The surface this nanobody covers is a largely helical patch, edged by loops, on a PucR family transcriptional regulator from Actinomycetes.

Target sequence: MSPSKDLLRTAEVFLDAGGVASIAAAHLHVHRTTLYYRLSRITETTGLDLQDGLDRLTLHLAIKAAKVCGYL

Starting nanobody: QVQLQESGGGLVQPGGSLRLSCIASGRTSSIDIVGWFRQVPGKERTFVSGIKWSDGSTYYVNSVKGRFTISRDRAKNTVYLQMNSLKPEDTAVYYCAADLDDVNSEYWGQGTQVTVSS

Co-folded model of the target and the binder:
């Protein structure tokens, strides 16, 4: 799987968990240090701050829409 | 196993600086990512900064960007957090954490207190 698909999966799991790092890390079978490293790559790539509620909503909606349309 | 020991905490005035150190010992060859977390009493630990061991790439929470710098000295198995322009909201116990590339366990230090107060 490409690195960007791995990052998008990480973002989706984190956002589905309501931004709760411990829940997301458990689902992804990674430690929190790795989780936050991956999330930082998403922030750098998208320009979205995953600690900001509107940016979380933006990314979360974009991911769900892309899955419904078959792009993910 | 890996043991982590933090040092460098203390009391400092707003606008001041501190440099935290995290010395790793034991089976350090497997270290993949080292991160700094901080905790205020009654709240969970939150991420501050991290560094990928293999390529040195760094990550920061937005509230510390431009003020904090994470770095590493691979020869000494030490990670540093240079904290500049400190604010009262930076007051917390700072923990070093390590993720190894093939182990299910997180490794944490004992924590070092940072207090920013006039």
């Amino acid at each position: 799987m490409s690195p960007s698909k791995d990052l998008l999966r990480t973002a989706e799991v984190f956002l589905d968990a309501g931004g709760v790092a411990s829940i997301a890390a458990a689902h992804l079978h990674v430690h929190r240090t790795t989780l936050y490293y991956r999330l930082s790559r998403i922030t750098e790539t998208t320009g979205l701050d995953l600690q900001d509620g509107l940016d979380r909503l933006t990314l979360h909606l974009a991911i769900k829409a892309a899955k419904v349309c078959g792009y993910l | 196993q890996v043991q982590l020991q933090e040092s460098g905490g203390g009391l400092v005035q707003p606008g001041g600086s501190l440099r935290l150190s995290c010395i790793a010992s034991g089976r350090t060859s497997s270290i993949d990512i080292v991160g700094w977390f901080r905790q205020v009493p009654g709240k969970e630990r939150t991420f501050v900064s991290g560094i990928k061991w293999s390529d040195g790439s760094t990550y920061y929470v937005n509230s510390v960007k431009g003020r904090f710098t994470i770095s590493r000295d691979r020869a000494k198995n030490t990670v540093y957090l240079q904290m500049n322009s400190l604010k009262p909201e930076d007051t917390a116990v700072y923990y070093c954490a390590a993720d190894l590339d093939d182990v299910n366990s997180e490794y944490w230090g004992q924590g070092t207190q940072v207090t920013v107060s006039s």

Every structure and every change in binding here is computed, not measured. Each candidate is made from the running best, and all mutations are in the binder, numbered sequentially along its chain rather than by an antibody scheme.

## Candidate 1: Y59F

Y59F removes the hydroxyl from Tyr59 in CDR2, whose contacts are unknown because the starting nanobody cannot be placed reliably. In this variant, predicted recognition of the target is better, and it becomes the running best. Phe59 lies against the target's Tyr36, Tyr37 and Ser40, a patch that apparently prefers a ring without a polar tip.

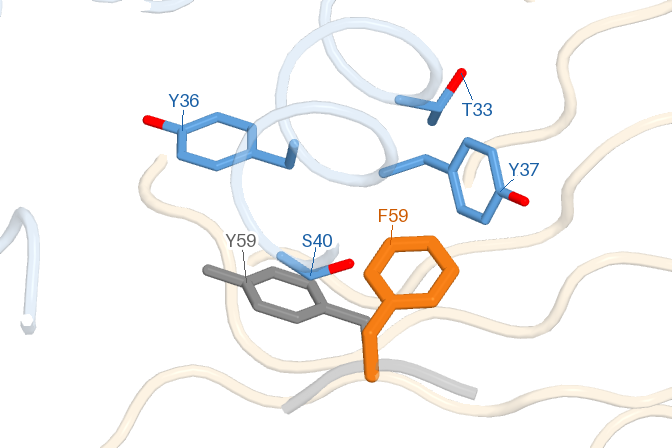
Y59F, with the old side chain gray, the new one orange, and target Thr33, Tyr36, Tyr37 and Ser40 blue. Dashes in these pictures mark polar contacts in a single prediction; the text counts only contacts that most of the models share.

## Candidate 2: F59Y and E106L

F59Y restores that hydroxyl, while E106L replaces a CDR3 glutamate that touches target His31 and forms a salt bridge with target Arg32. Honestly, the modelled mutant looks like a large step backward, and it is dropped. No reliable pose remains; the reversion alone could explain that, so Leu106 cannot be judged.

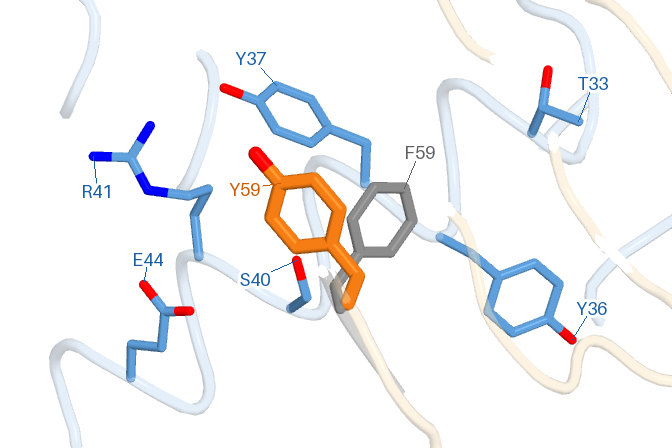
F59Y laid onto the earlier pose, near target Tyr36, Tyr37 and Ser40.

## Candidate 3: K52D

K52D shortens CDR2's Lys52, which rests on target Tyr37, and reverses its charge. Predicted binding strength seems far lower than for the running best, so lysine stays. The binder has no convincing placement, perhaps because this design depends on lysine's contact with the ring.

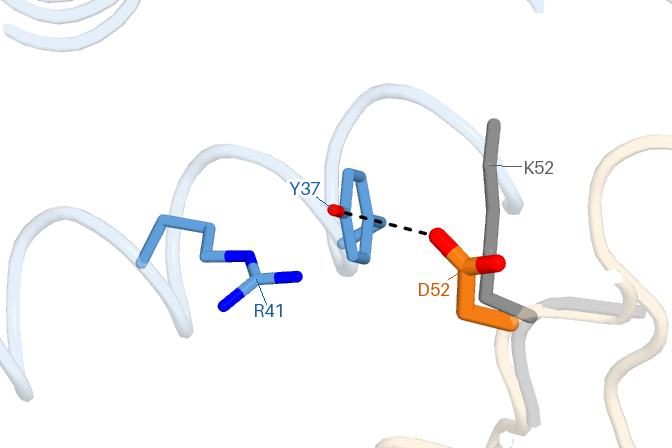
K52D beside target Tyr37 and Arg41.

## Candidate 4: V103L

V103L enlarges a CDR3 valine that only grazes target His31. If it is made, binding is expected to be comparable, and it is not kept. Leucine is just as peripheral, and a new contact between binder Val61 and target Gln51 brings no evident benefit.

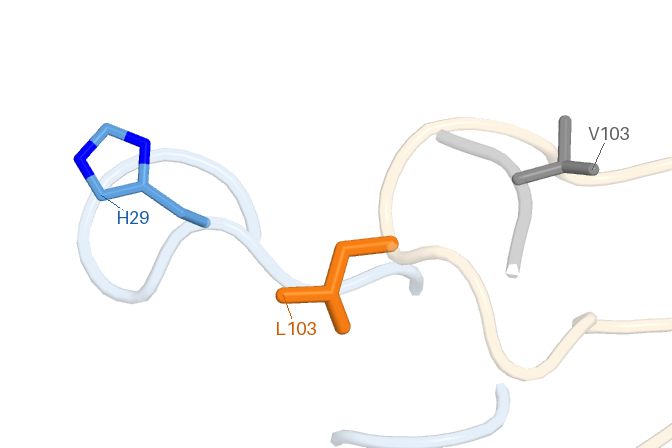
V103L near target His29, with the old binder laid onto the new pose.

## Candidate 5: S105I

S105I puts a branched hydrophobe at CDR3's Ser105, which has a backbone hydrogen bond with target His31. This leaves predicted affinity as is, and serine stays. Ile105 merely brushes the histidine, while binder Asp99 gains a hydrogen bond to it, possibly offsetting the lost one.

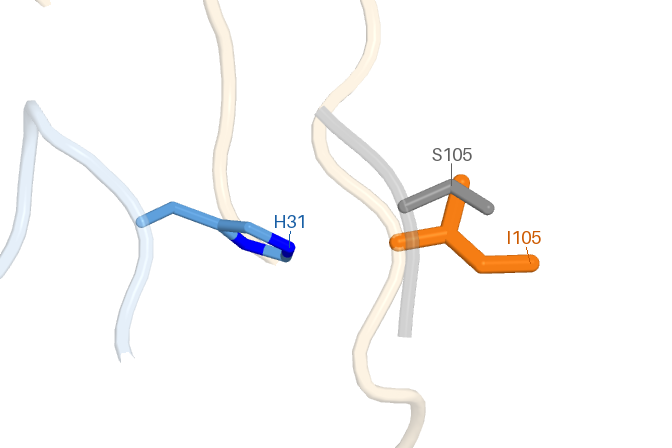
S105I beside target His31.

## Candidate 6: K52E

K52E replaces the lysine lying on target Tyr37 with the longer of the two acids. From what the model says, it likely diminishes binding a great deal, and it is discarded. The pose is again uncertain, suggesting that extra length does not make an acid acceptable in this background.

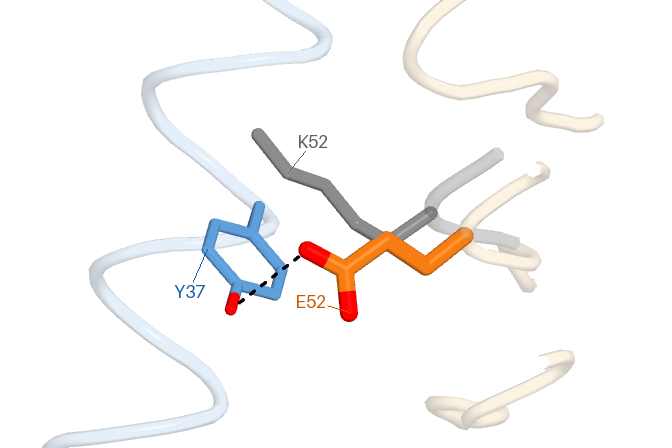
K52E beside target Tyr37.

## Candidate 7: K52Q and D99P

K52Q neutralizes the same lysine, and D99P replaces a CDR3 aspartate that touches target His31 and hydrogen-bonds to target Thr33 and Thr34. Predicted recognition is far poorer, and neither is kept. There is no dependable pose to inspect. Proline cannot make those side-chain bonds and may distort the loop, but either mutation could be responsible.

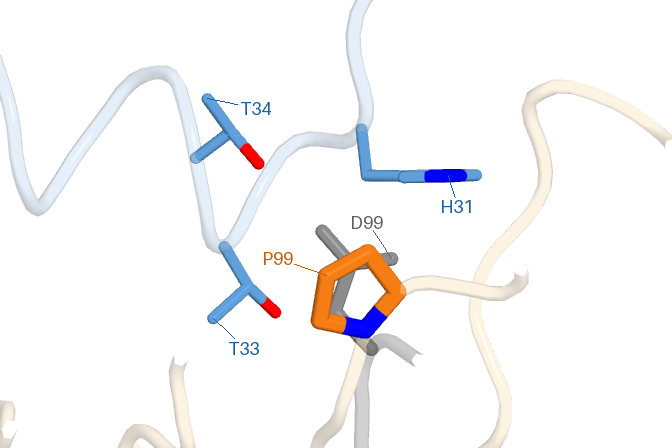
D99P with target His31, Thr33 and Thr34.

## Candidate 8: D99A and E106I

D99A removes the carboxylate bonded to the target threonines, and E106I the one paired with target Arg32. Frankly, the prediction looks like a major setback, so both acids stay. The nanobody cannot be positioned with confidence, plausibly because CDR3 loses polar anchors, though their separate contributions are unknown.

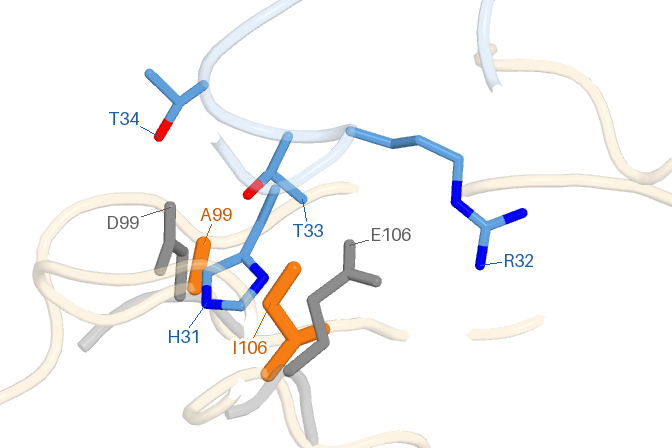
E106I and D99A laid onto the earlier pose, with target His31, Arg32, Thr33 and Thr34.

## Candidate 9: I33V and F59Y

I33V trims a CDR1 isoleucine nestled against target Thr33, Thr34 and Tyr37, while F59Y adds a hydroxyl to the ring on target Tyr36, Tyr37 and Ser40. Computed binding strength is far below that of the running best, which stands. Like every design so far with Tyr59, this one lacks a credible pose, so it says little about valine.

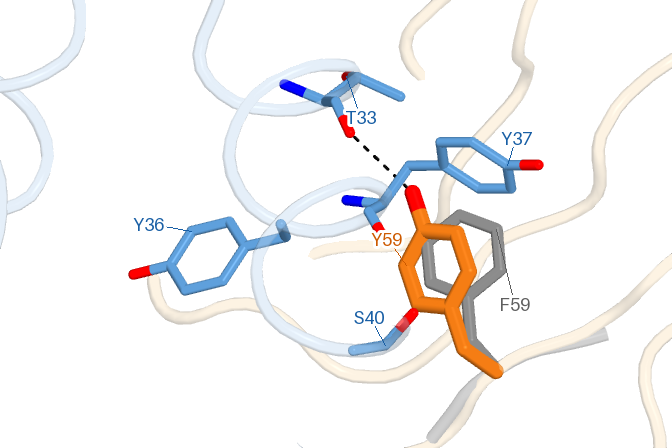
F59Y with target Thr33, Tyr36, Tyr37 and Ser40.

## Candidate 10: S105N

S105N substitutes an amide for the serine that shares a backbone hydrogen bond with target His31. With this change, predicted binding is comparable, and it is not adopted. The backbone bond survives, and binder Asp99 and Val103 also bond to that histidine. Such bonds may gain little over those they replace with water.

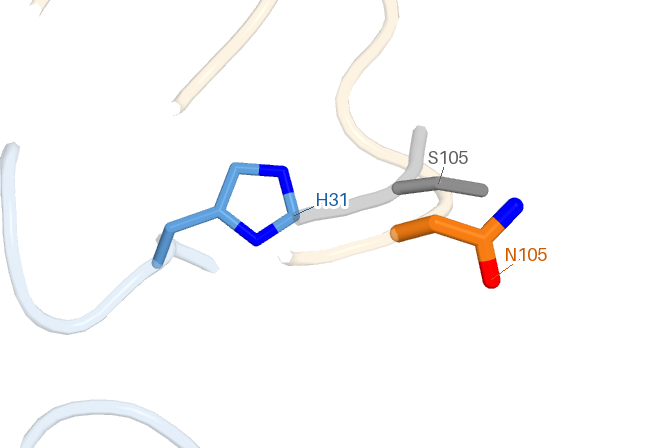
S105N beside target His31.

## Candidate 11: I33Y and F59I

I33Y brings a ring to the position touching target Thr33, Thr34 and Tyr37, and F59I removes the ring on target Tyr36, Tyr37 and Ser40. The pair sharply weakens predicted affinity and is set aside. No trustworthy pose emerges; a poor fit at binder position 33 and lost aromatic packing at 59 are both plausible.

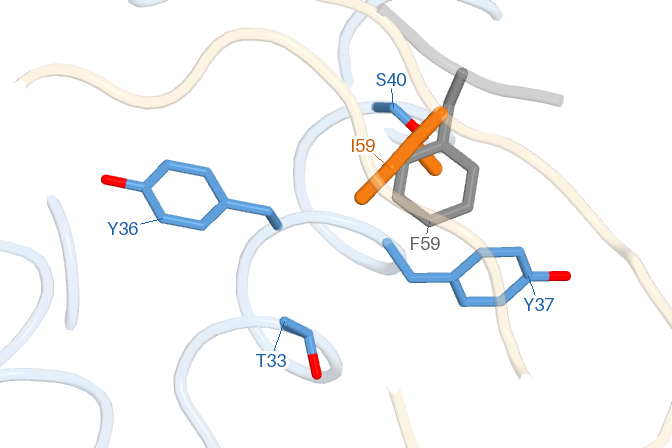
F59I with target Thr33, Tyr36, Tyr37 and Ser40.

## Candidate 12: V103T

V103T gives the valine at the fringe of target His31 a polar group. According to the model, it likely has no effect on binding, and the running best is unchanged. Threonine hardly reaches the histidine either, though binder Asn104 gains a backbone hydrogen bond to it. Position 103 seems too peripheral to matter much.

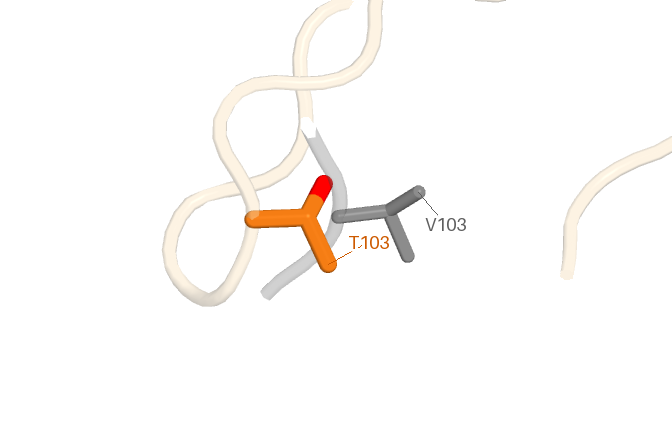
V103T, with no target residue close enough to be drawn.

## Candidate 13: F59L and N104T

F59L swaps the ring on the target tyrosines for leucine, and N104T alters a CDR3 residue that skims target His31. In this variant, predicted recognition is far poorer, and neither is retained. The placement becomes unreliable. I suspect leucine cannot replace a flat aromatic face, although Thr104 is not tested alone.

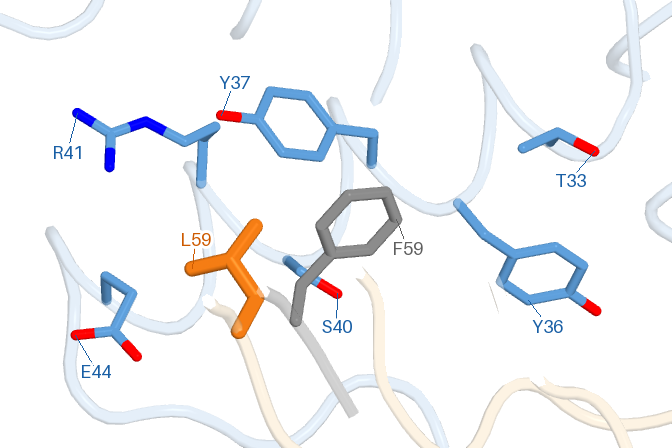
F59L with target Thr33, Tyr36, Tyr37, Ser40, Arg41 and Glu44.

## Candidate 14: I33L and S57Y

I33L moves the branch of the side chain against target Thr33, Thr34 and Tyr37, and S57Y enlarges a CDR2 serine that scarcely reaches target Tyr37. Honestly, the modelled mutant looks like a large improvement, and it becomes the running best.

Leu33 keeps the same partners. Tyr57 now lies across target Tyr37, Ser40, Arg41 and Glu44, hydrogen-bonding to Ser40 and Glu44. Elsewhere, binder Arg45 and Tyr60 gain backbone hydrogen bonds to target Arg32 and Gln51, respectively, while binder Phe37 leaves target Thr33 and Tyr36, and Ser105 loses its bond to target His31. The tyrosine's reach along the helix is an appealing explanation, but the credit belongs to the pair.

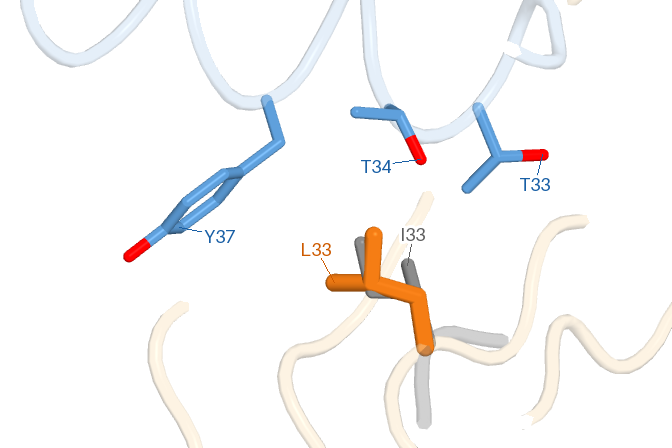
I33L with target Thr33, Thr34 and Tyr37.

## Candidate 15: L33E and S105N

L33E puts a charge where leucine meets target Thr33, Thr34 and Tyr37, and S105N changes a serine that now only grazes target His31. Predicted binding strength seems lower than for the running best, so both are dropped. Glu33 hydrogen-bonds to target Thr34 but loses Tyr37, while Asn105 remains marginal. Since S105N was neutral earlier, the likelier cost is trading nonpolar packing for a carboxylate.

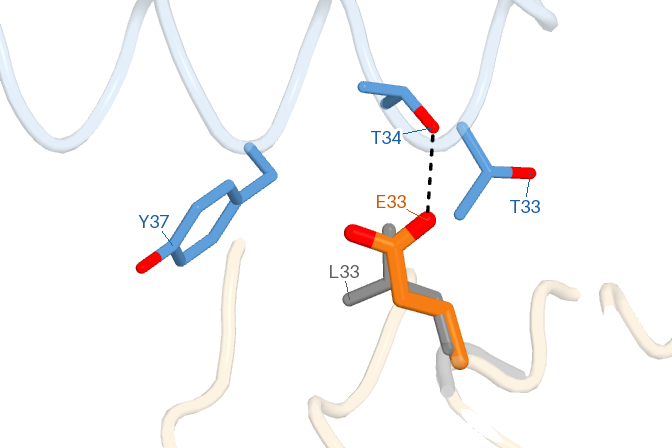
L33E with target Thr33, Thr34 and Tyr37.

## Candidate 16: L33Y and S105D

L33Y replaces that same leucine with a ring, and S105D puts an acid at the serine near target His31. If both are made, binding is expected to be far poorer, and neither is kept. Tyr33 retains leucine's partners and Asp105 gains a backbone bond to the histidine. However, binder Arg45 and Tyr60 lose their backbone bonds, and Tyr57 no longer packs against target Ser40. The bulkier ring may shift the whole nanobody, though the aspartate could contribute.

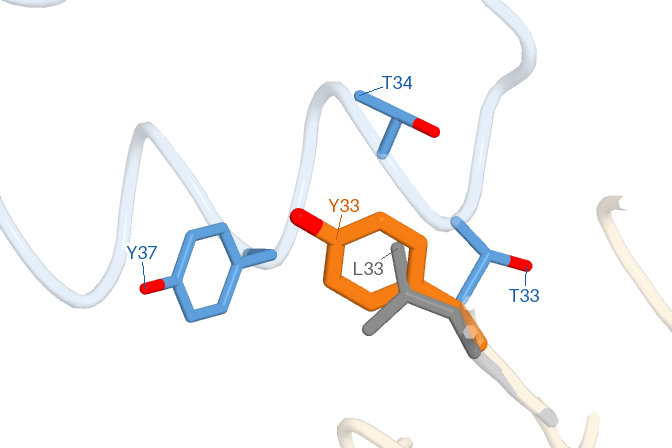
L33Y with target Thr33, Thr34 and Tyr37.

## Candidate 17: K52E and E106Q

K52E reverses the charge resting on target Tyr37, and E106Q neutralizes a glutamate that still touches target His31 but no longer pairs with Arg32. Together they leave predicted affinity as is, and the pair is not adopted. Glu52 stays on Tyr37 and forms a salt bridge with target Arg41, Gln106 stays on His31, and binder Val61 reaches target Tyr36. Perhaps Tyr57 now steadies CDR2 enough to tolerate the acid, or the two mutations offset each other.

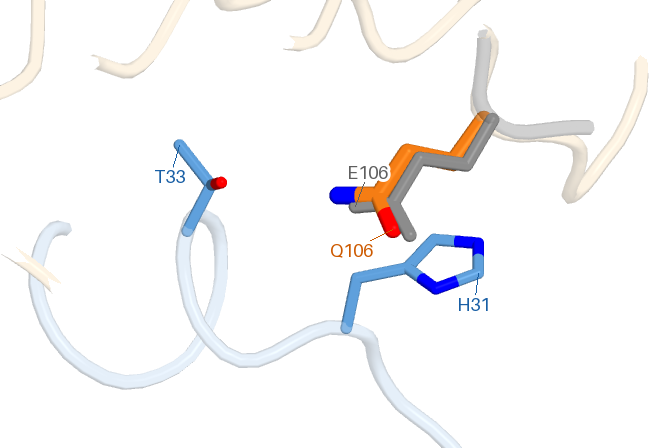
E106Q with target His31 and Thr33.

## Candidate 18: E106Q

E106Q alone turns the glutamate against target His31 into an amide. From what the model says, it likely enhances binding, and it becomes the running best. Gln106 keeps that contact, binder Val61 meets target Tyr36, and binder Asn104 gains a backbone hydrogen bond to His31. With the salt bridge already gone, a neutral group may be cheaper to bury. The comparison also suggests that K52E cancelled this gain in the previous candidate.

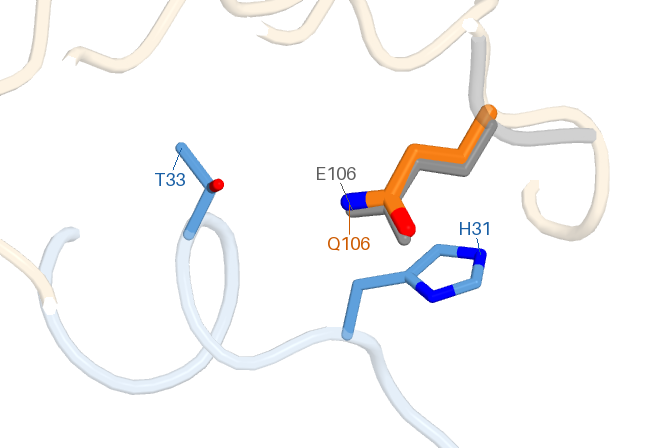
E106Q beside target His31 and Thr33.

## What this target wants

The overall best is candidate 18, which carries I33L, S57Y, Y59F and E106Q and is predicted to bind far better than the start.

Final nanobody: QVQLQESGGGLVQPGGSLRLSCIASGRTSSIDLVGWFRQVPGKERTFVSGIKWSDGYTFYVNSVKGRFTISRDRAKNTVYLQMNSLKPEDTAVYYCAADLDDVNSQYWGQGTQVTVSS

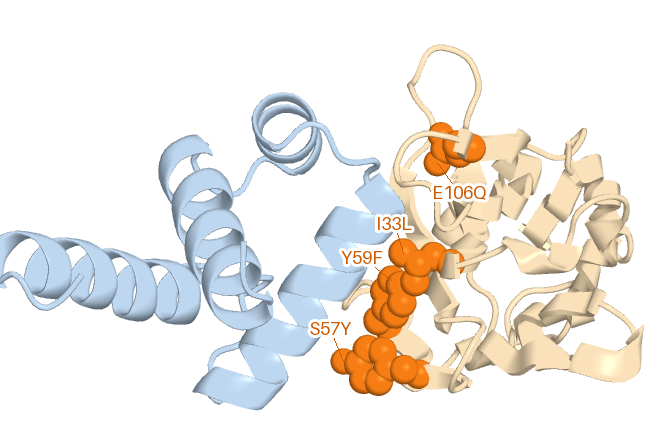
The final complex, with the target pale blue, the binder pale orange, and the side chains that differ from the start as orange spheres.

The predictions favor aromatic coverage of the helix around target Tyr37. Binder position 59 does best with phenylalanine: tyrosine is poorer, and so are the aliphatic replacements, though those come only in pairs. Tyr57, reaching target Ser40 and Glu44, is favored together with a medium-sized nonpolar Leu33. Designs with a charge or a ring at binder position 33 fare worse.

Around that core, the predictions favor keeping binder Lys52 on target Tyr37 and avoiding acids there, even when a salt bridge forms. Asp99 is prudent to keep, although it is never changed alone, and position 106 prefers glutamine once glutamate has no charged partner. Binder Asp55 pairs with target Arg41, and framework residues including Phe47 and Asn62 extend the interface, but none of these is tested. Single changes at binder positions 103 and 105 offer little, and extra hydrogen bonds to target His31 do not by themselves improve predicted binding.